# Minibinder variants against a Microbacterium DUF427 domain-containing protein

A proline at the start of a short helix marked the binding site on the target, a DUF427 domain-containing protein from Microbacterium. Around it lay leucines, tyrosines and several acidic side chains. All structures and binding outcomes here were predicted by computer, and none was measured.

Target sequence: MQAVFEGTVIANADDADVVVVEGDRYFPPTSITEGVLQAGSTSDSPSGQGERQSYAIRVGEQDHEDLAWAHLHPSAEAVERAGVDFSGYVAFAPAVTVREGVVPQEGALP

Starting binder, 81 residues: NPLALLRGGRLTRRDVRVLLRYLRRTQRRLVRSARARREYHRILISIIRYARAGLVRLSAARELAVIVLKRNYARAVAANQ

The two are predicted to dock like this:
């Protein structure tokens, strides 16, 4: 499974390692392209999954605010519904295209 | 030997990348191997201690990765009780 923004692959993981929570795909943070995920300027906000941390996506030398988020302490109800603790996994805003079925590079990614 | 990177008393950003990759690769063995659990935990705790001491800076993605790796360790320990 790949996440693509403005023609750049920003995350790439095996489909089995991606967690789906209420229609959003949450990627392992180790699957994110190096240098892409940047601290956001927006403060954390409450959500149905618990509080979420917002991030910017860097493509080229430009930061795009609020295109990614993670839950550091997802609610117990969200974890139970997902069937897995997705703390620290990263989801993307609709401006990011997510594609299924892409095979990871030979020998798995770093 | 990834444990050799810990004996120098310093970690570079490149060392952290190597160690995090090693932890991700070995996590598949945590349920079945006590040695893998001990090595994994030692490396993980060392990264956390270096970051807290200001001896290395973690990128946003690497801070999230540490959270995931801590949870994977805790799950493997629970599975062996």
């Amino acid at each position: 499974m790949q996440a693509v923004f403005e023609g750049t692959v920003i995350a790439n993981a095996d489909d089995a390692d991606v967690v789906v929570v209420e229609g959003d795909r949450y990627f392992p943070p180790t699957s994110i392209t190096e240098g892409v995920l940047q601290a956001g300027s927006t403060s954390d906000s409450p959500s149905g999954q618990g509080e979420r941390q917002s991030y910017a996506i860097r493509v080229g030398e430009q930061d795009h605010e609020d295109l990614a988020w993670a839950h550091l302490h997802p609610s117990a109800e969200a974890v139970e519904r997902a069937g897995v603790d997705f703390s620290g996994y990263v989801a993307f805003a609709p401006a990011v295209t997510v594609r299924e079925g892409v095979v990871p590079q030979e020998g798995a990614l770093p | 030997n990834p444990l050799a990177l810990l004996r120098g008393g310093r970690l570079t950003r490149r060392d952290v990348r190597v160690l995090l990759r090693y932890l991700r690769r070995t996590q598949r063995r945590l349920v079945r191997s006590a040695r893998a659990r001990r090595e994994y935990h030692r490396i993980l705790i060392s990264i956390i201690r270096y970051a807290r001491a200001g001896l290395v800076r973690l990128s946003a993605a690497r801070e999230l990765a540490v959270i995931v790796l801590k949870r994977n360790y805790a799950r493997a320990v629970a599975a062996n009780q």

At the start, the binder's fourth helix supplied most of the interface through Ala60, Ala61, Leu64 and Val68, while Arg62 and Arg71 formed salt bridges with target Glu34 and Asp85. Its second helix contributed Arg24. Each mutant was built on and compared with the incumbent, the best design so far.

1. With p.Arg24Met and p.Leu64Ala, the mutant was expected to be a far weaker binder. Arg24 had rested on target Thr30, and Leu64 had sat among target Pro29, Tyr55, Ala70 and Gly88. The mutant could not be placed reliably. Alanine may have left that hydrophobic patch unfilled, although the swaps were not tested separately.

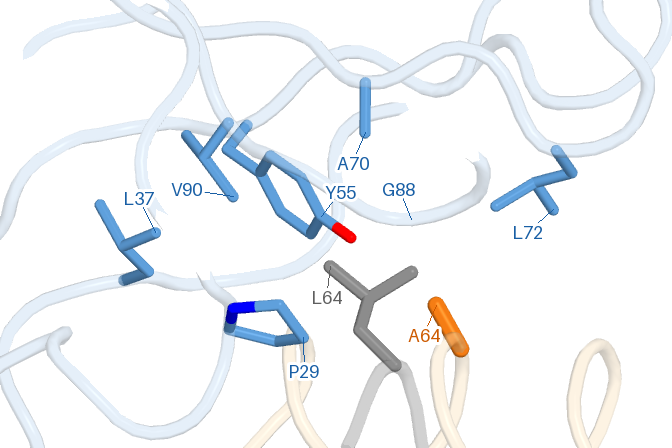
The p.Leu64Ala swap, with the old side chain gray, the new one orange, and target residues including Pro29, Tyr55 and Ala70 blue. The close-ups each come from a single predicted structure, whose polar contacts are dashed; only those that persist from model to model count as bonds in the text.

2. For p.Arg24Leu with p.Ala60Ile, the predicted effect was positive, and this mutant became the incumbent. Leu24 still lay against target Thr30. Ile60 kept alanine's contacts with target Leu37 and Tyr55 and extended to Gln38 and Ala39, while binder Ala61 eased off Leu37. The larger, branched side chain plausibly covered this loop better, but either swap could have contributed.

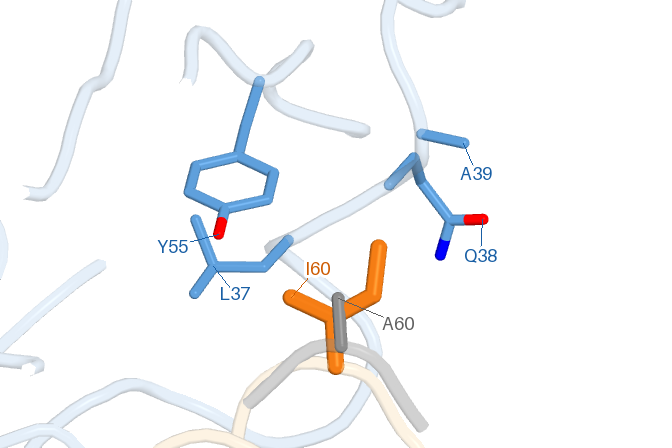
The p.Ala60Ile swap beside target Leu37, Gln38, Ala39 and Tyr55.

3. Together, p.Leu20Val and p.Ala61Trp were expected to hurt greatly. Leu20, on the second helix, had made no lasting target contact, and Ala61 had only grazed target Pro29 and Leu37. No trustworthy complex emerged. Tryptophan may have been too large for the gap, though an effect of Val20 on the binder's fold remained possible.

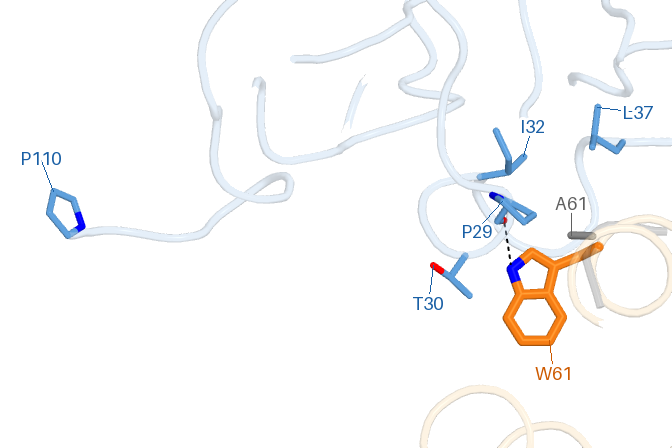
The p.Ala61Trp swap near target Pro29, Thr30, Ile32 and Leu37.

4. On its own, p.Val68Phe had a strongly negative predicted effect. Valine had nestled against target Pro29 and Tyr89, whereas the mutant had no dependable binding mode. The space beside those rings was probably too tight for a rigid aromatic side chain.

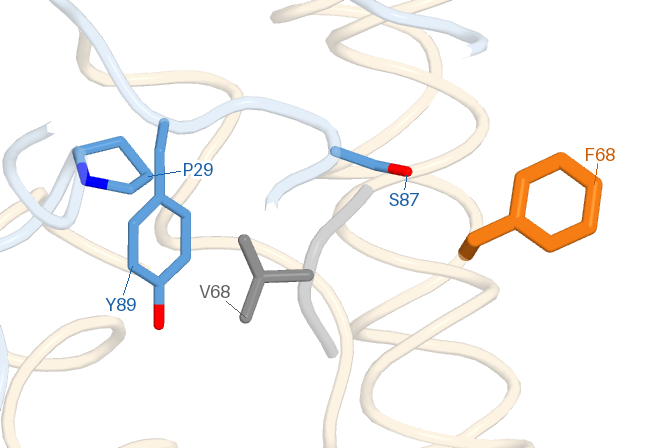
The p.Val68Phe swap laid onto the incumbent's pose, with target Pro29, Ser87 and Tyr89.

5. Combining p.Val18Arg and p.Ala61Ser left predicted binding about the same, so the incumbent stayed. Position 18, on the second helix, did not steadily engage the target with either residue. Ser61 settled against target Ile32, and binder Arg75 gained a salt bridge with target Asp85. A small polar residue thus seemed tolerable at 61, but the added contacts brought no clear benefit.

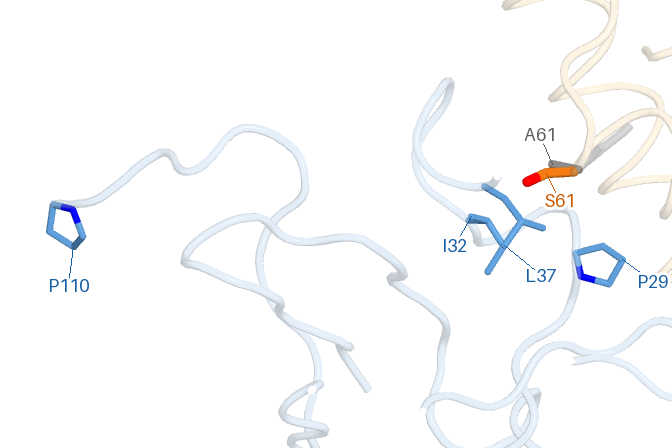
The p.Ala61Ser swap with target Pro29, Ile32 and Leu37.

6. The mutant carrying p.Arg21Ile and p.Arg71Tyr was expected to be a much weaker binder. Arg21, on the second helix, had touched target Leu109, while Arg71 had leaned on target Asp85 and hydrogen-bonded to its backbone. The new arrangement was uncertain. Removing a positive charge near that aspartate may have been costly, but the loss of Arg21 could also have mattered.

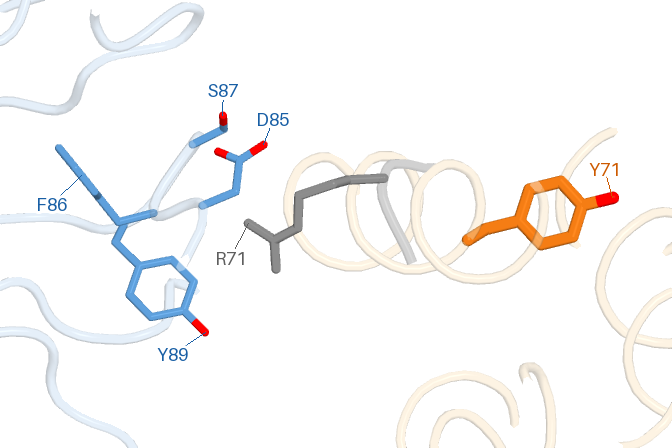
The p.Arg71Tyr swap overlaid on the incumbent's pose, near target Asp85, Phe86, Ser87 and Tyr89.

7. The single swap p.Ile60Tyr was expected to hurt badly. Isoleucine had fitted between target Tyr55 and the loop from Leu37 to Ala39; with tyrosine, the binder found no convincing position. Since alanine and isoleucine had both been accommodated, the long, flat side chain probably exceeded the available room.

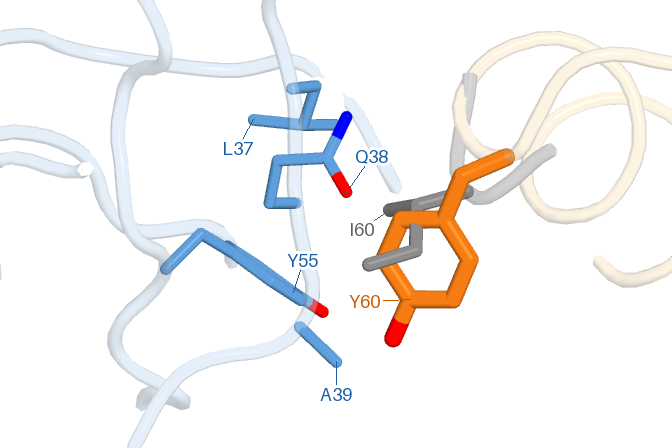
The p.Ile60Tyr swap among target Leu37, Gln38, Ala39 and Tyr55.

8. With p.Leu24His and p.Val68Ala, the mutant was expected to be a far stronger binder, and both swaps were carried forward. His24 retained leucine's contact with target Thr30, reached Pro28 and hydrogen-bonded to Asp17, which a leucine side chain cannot do. Ala68 stayed on target Tyr89 but gave up Pro29. Elsewhere, binder Arg21 hydrogen-bonded to the backbone of target Thr30, and binder Ala61 and Arg75 met target Ile32 and Asp85, respectively. A polar partner for Asp17, closer seating of the fourth helix, or both could have explained the gain.

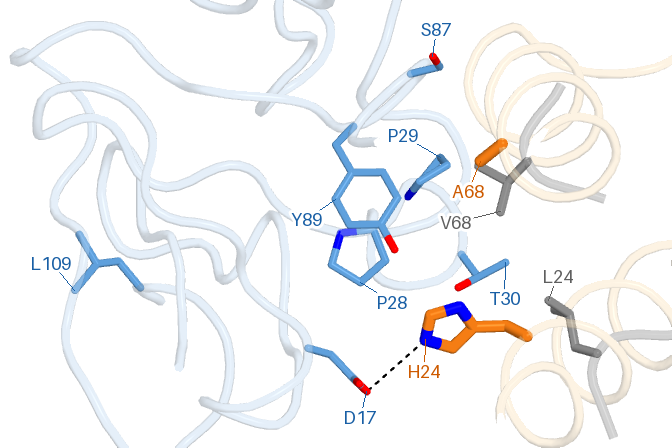
The p.Leu24His and p.Val68Ala swaps with target Asp17, Pro28, Pro29, Thr30 and Tyr89.

9. Pairing p.Arg13Ser with p.Ala61Met gave a sharply negative predicted effect. Arg13, on the second helix, had had no regular partner on the target, whereas Ala61 had abutted target Ile32. No reliable complex was obtained. Crowding by the long methionine seemed the likelier cause, though this pair could not establish it.

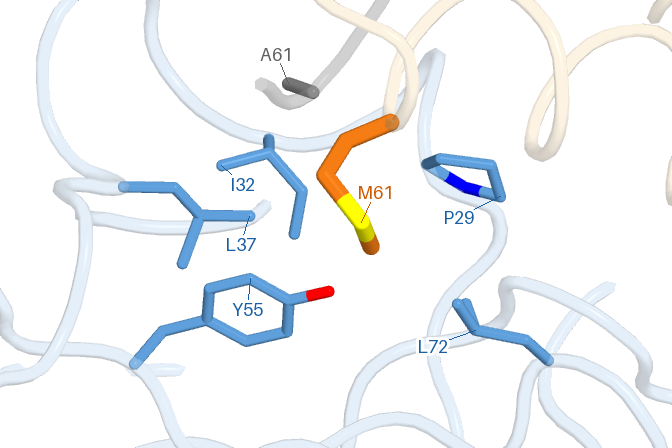
The p.Ala61Met swap laid onto the incumbent's pose, with target Pro29, Ile32 and Leu37.

10. The adjacent swaps p.Leu64Tyr and p.Ala65Glu were expected to hurt severely. Leu64 had occupied the patch around target Tyr55 and Ala70, and both it and Ala65 had touched target Pro29. The mutant's placement was unresolved. An aromatic ring may have overfilled the patch, and glutamate may have brought a charge against the nonpolar proline.

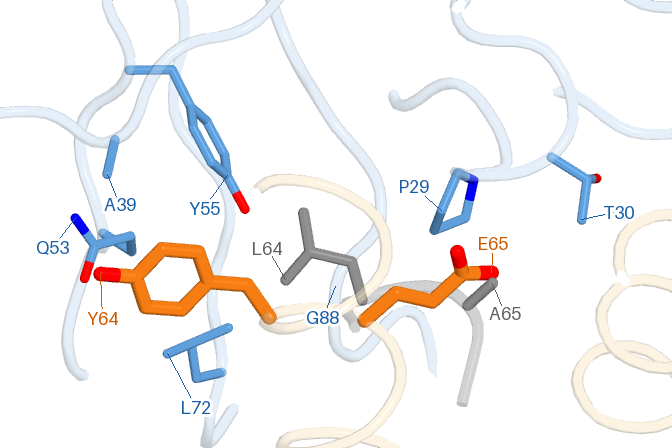
The p.Leu64Tyr and p.Ala65Glu swaps near target Pro29, Thr30, Tyr55 and Gly88.

11. For p.Ala65Lys with p.Ile67Val, the predicted effect was strongly negative. Lys65 kept alanine's contact with target Pro29 and added Thr30; Val67, on the same helix, kept target Ser87 and added Leu72. Binder Ser59 also gained a hydrogen bond to target Glu34. However, His24 lost target Asp17 and Pro28, and Arg21 lost its bond to the Thr30 backbone. The lysine may have pushed the second helix away, so that local gains came at a greater cost elsewhere.

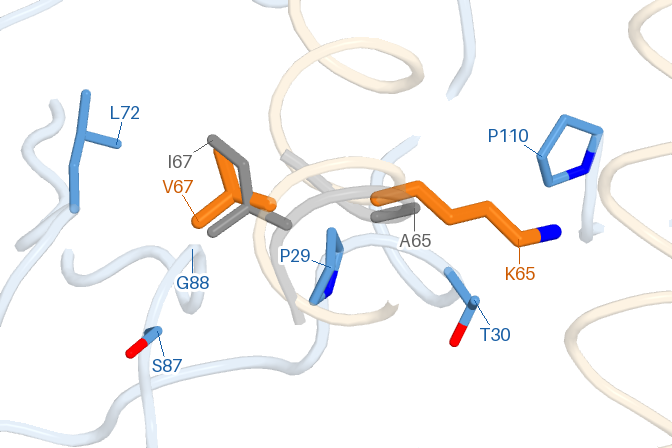
The p.Ala65Lys and p.Ile67Val swaps with target Pro29, Thr30, Leu72 and Ser87.

12. Tried alone, p.Ala61Trp was expected to make a much weaker binder. Alanine's snug contact with target Ile32 gave way to a complex that could not be modelled with confidence. Tryptophan was therefore enough to cause the drop in this background. Taken with the serine and methionine mutants, this suggested a size limit at 61.

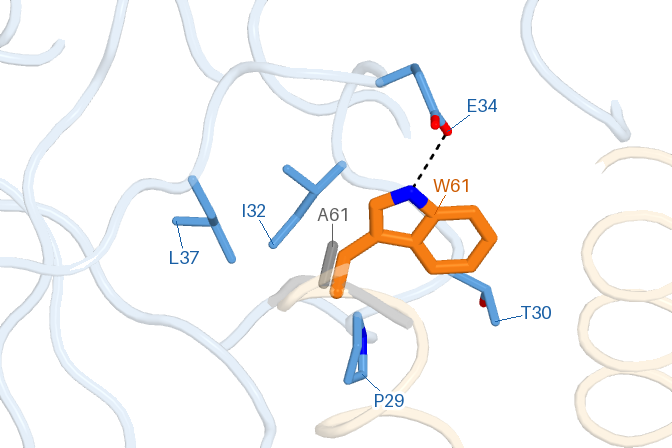
The p.Ala61Trp swap beside target Pro29, Ile32, Glu34 and Leu37.

13. Introducing p.Arg21Ser and p.Ala65Tyr was expected to hurt a great deal. Arg21 had bonded to the backbone of target Thr30, Ala65 had faced target Pro29, and the mutant adopted no credible pose. Glutamate, lysine and tyrosine at 65 had all accompanied large predicted losses, which pointed to limited space, although each came with a second swap.

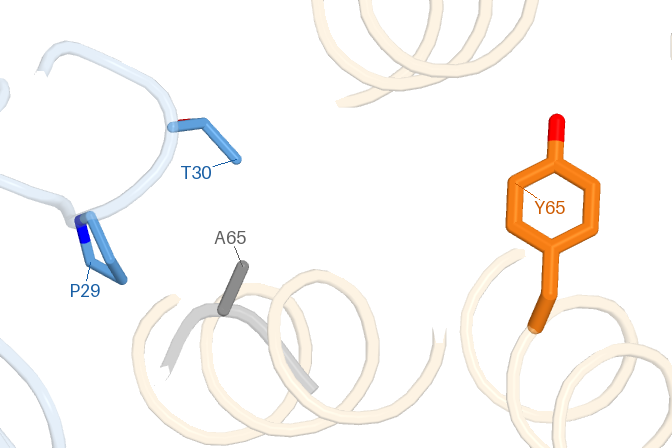
The p.Ala65Tyr swap overlaid on the incumbent's pose, beside target Pro29 and Thr30.

14. The mutant with p.His24Arg and p.Arg62Tyr was expected to be a weaker binder. Arg24 formed a salt bridge with target Asp17 and kept Pro28, but no longer lay on Thr30. Tyr62 found nothing stable to replace arginine's salt bridge with target Glu34, and binder Ala61 parted from target Ile32. The new charge pair apparently did not make up for these losses.

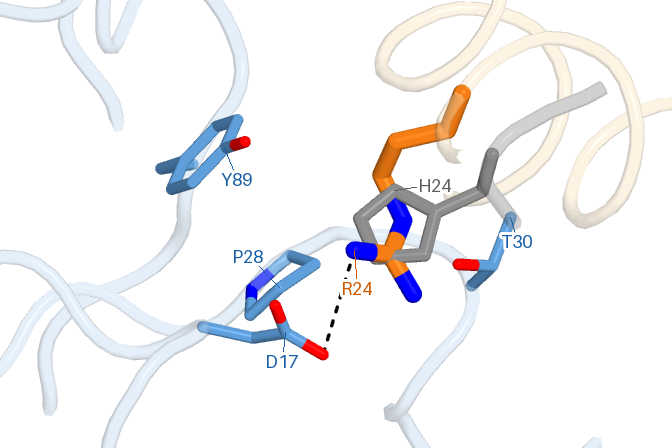
The p.His24Arg swap with target Asp17, Pro28, Thr30 and Tyr89.

15. The single swap p.Gln27Arg was expected to help greatly, and the mutant became the incumbent. On the second helix, Gln27 had merely brushed target Tyr89, whereas Arg27 formed a salt bridge with target Asp17. A long, positive side chain probably suited this acidic spot well enough to outweigh the loss of binder Arg21's hydrogen bond to the target Thr30 backbone.

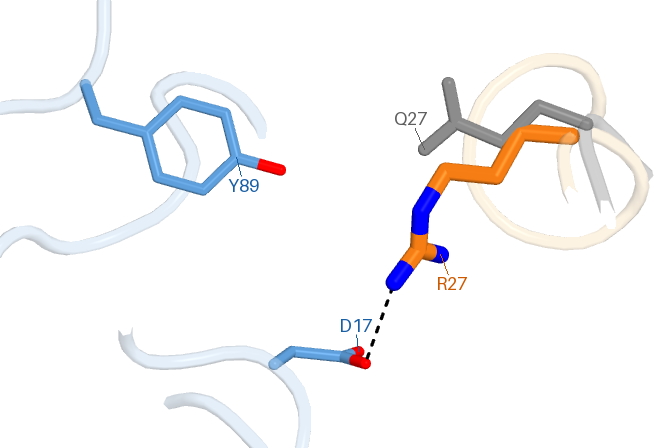
The p.Gln27Arg swap with target Asp17 and Tyr89.

16. With p.Arg17Val and p.Leu64Met, the predicted effect was heavily negative. Binder Arg17, on the second helix, had made no consistent contact, and valine only skimmed target Glu34. Met64 kept target Pro29, Tyr55 and Gly88 but traded Ala70 for Leu37 and Leu72. Binder Ile67 and Ala68 came away from target Ser87 and Tyr89, although binder Arg25 gained a salt bridge with target Glu106. Methionine may have shifted the fourth helix, but its effect was not isolated.

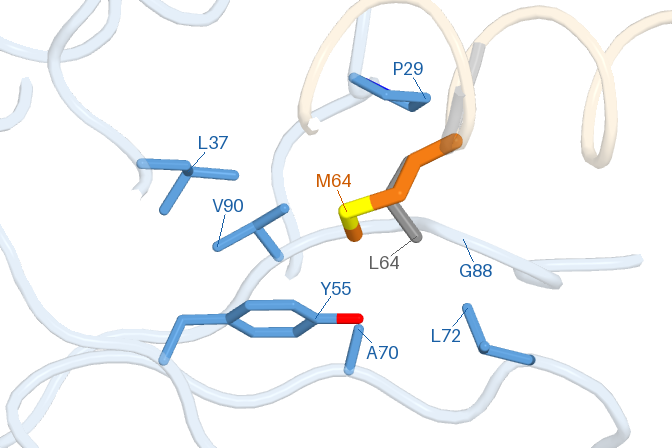
The p.Leu64Met swap among target Pro29, Leu37, Tyr55, Ala70 and Leu72.

The best design overall was mutant 15, which differed from the start by p.Arg24His, p.Gln27Arg, p.Ala60Ile and p.Val68Ala. It was expected to be a far stronger binder than the starting design, and its interface was modelled with confidence.

Final sequence: NPLALLRGGRLTRRDVRVLLRYLHRTRRRLVRSARARREYHRILISIIRYARAGLVRLSIARELAVIALKRNYARAVAANQ

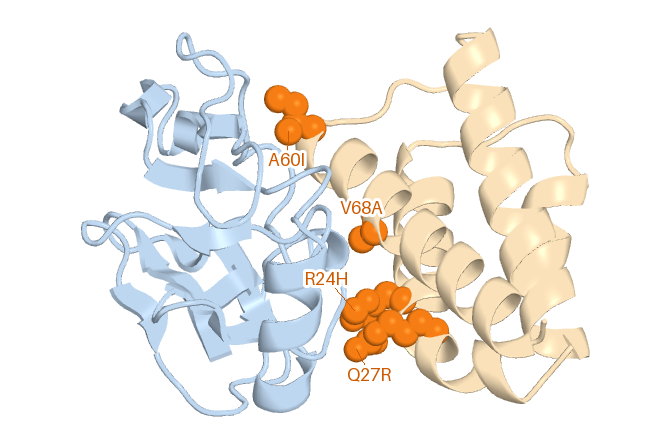
The whole final complex, with the target pale blue, the binder pale orange and the side chains that differ from the start as orange spheres.

The predictions favored a closely seated fourth helix with aliphatic side chains at its center: Ile60 against target Leu37 to Ala39 and Tyr55, Leu64 among Pro29, Tyr55, Ala70 and Gly88, and Ile67 on Leu72 and Ser87. They favored small residues facing target Ile32, Pro29 and Tyr89, namely alanine or serine at 61 and alanine at 65 and 68.

Around this core, they favored polar and positive partners for the target's acidic residues. In the final model, binder His24, Arg27 and Arg28 engaged Asp17, Ser59 and Arg62 engaged Glu34, and Arg71 and Arg75 engaged Asp85, with the evidence most direct for Arg27. The clearest things to avoid were aromatic side chains at 60, 61 and 68. On the less certain evidence of paired swaps, the predictions also disfavored enlarging Ala65, replacing Leu64, and removing the arginines at 62 and 71.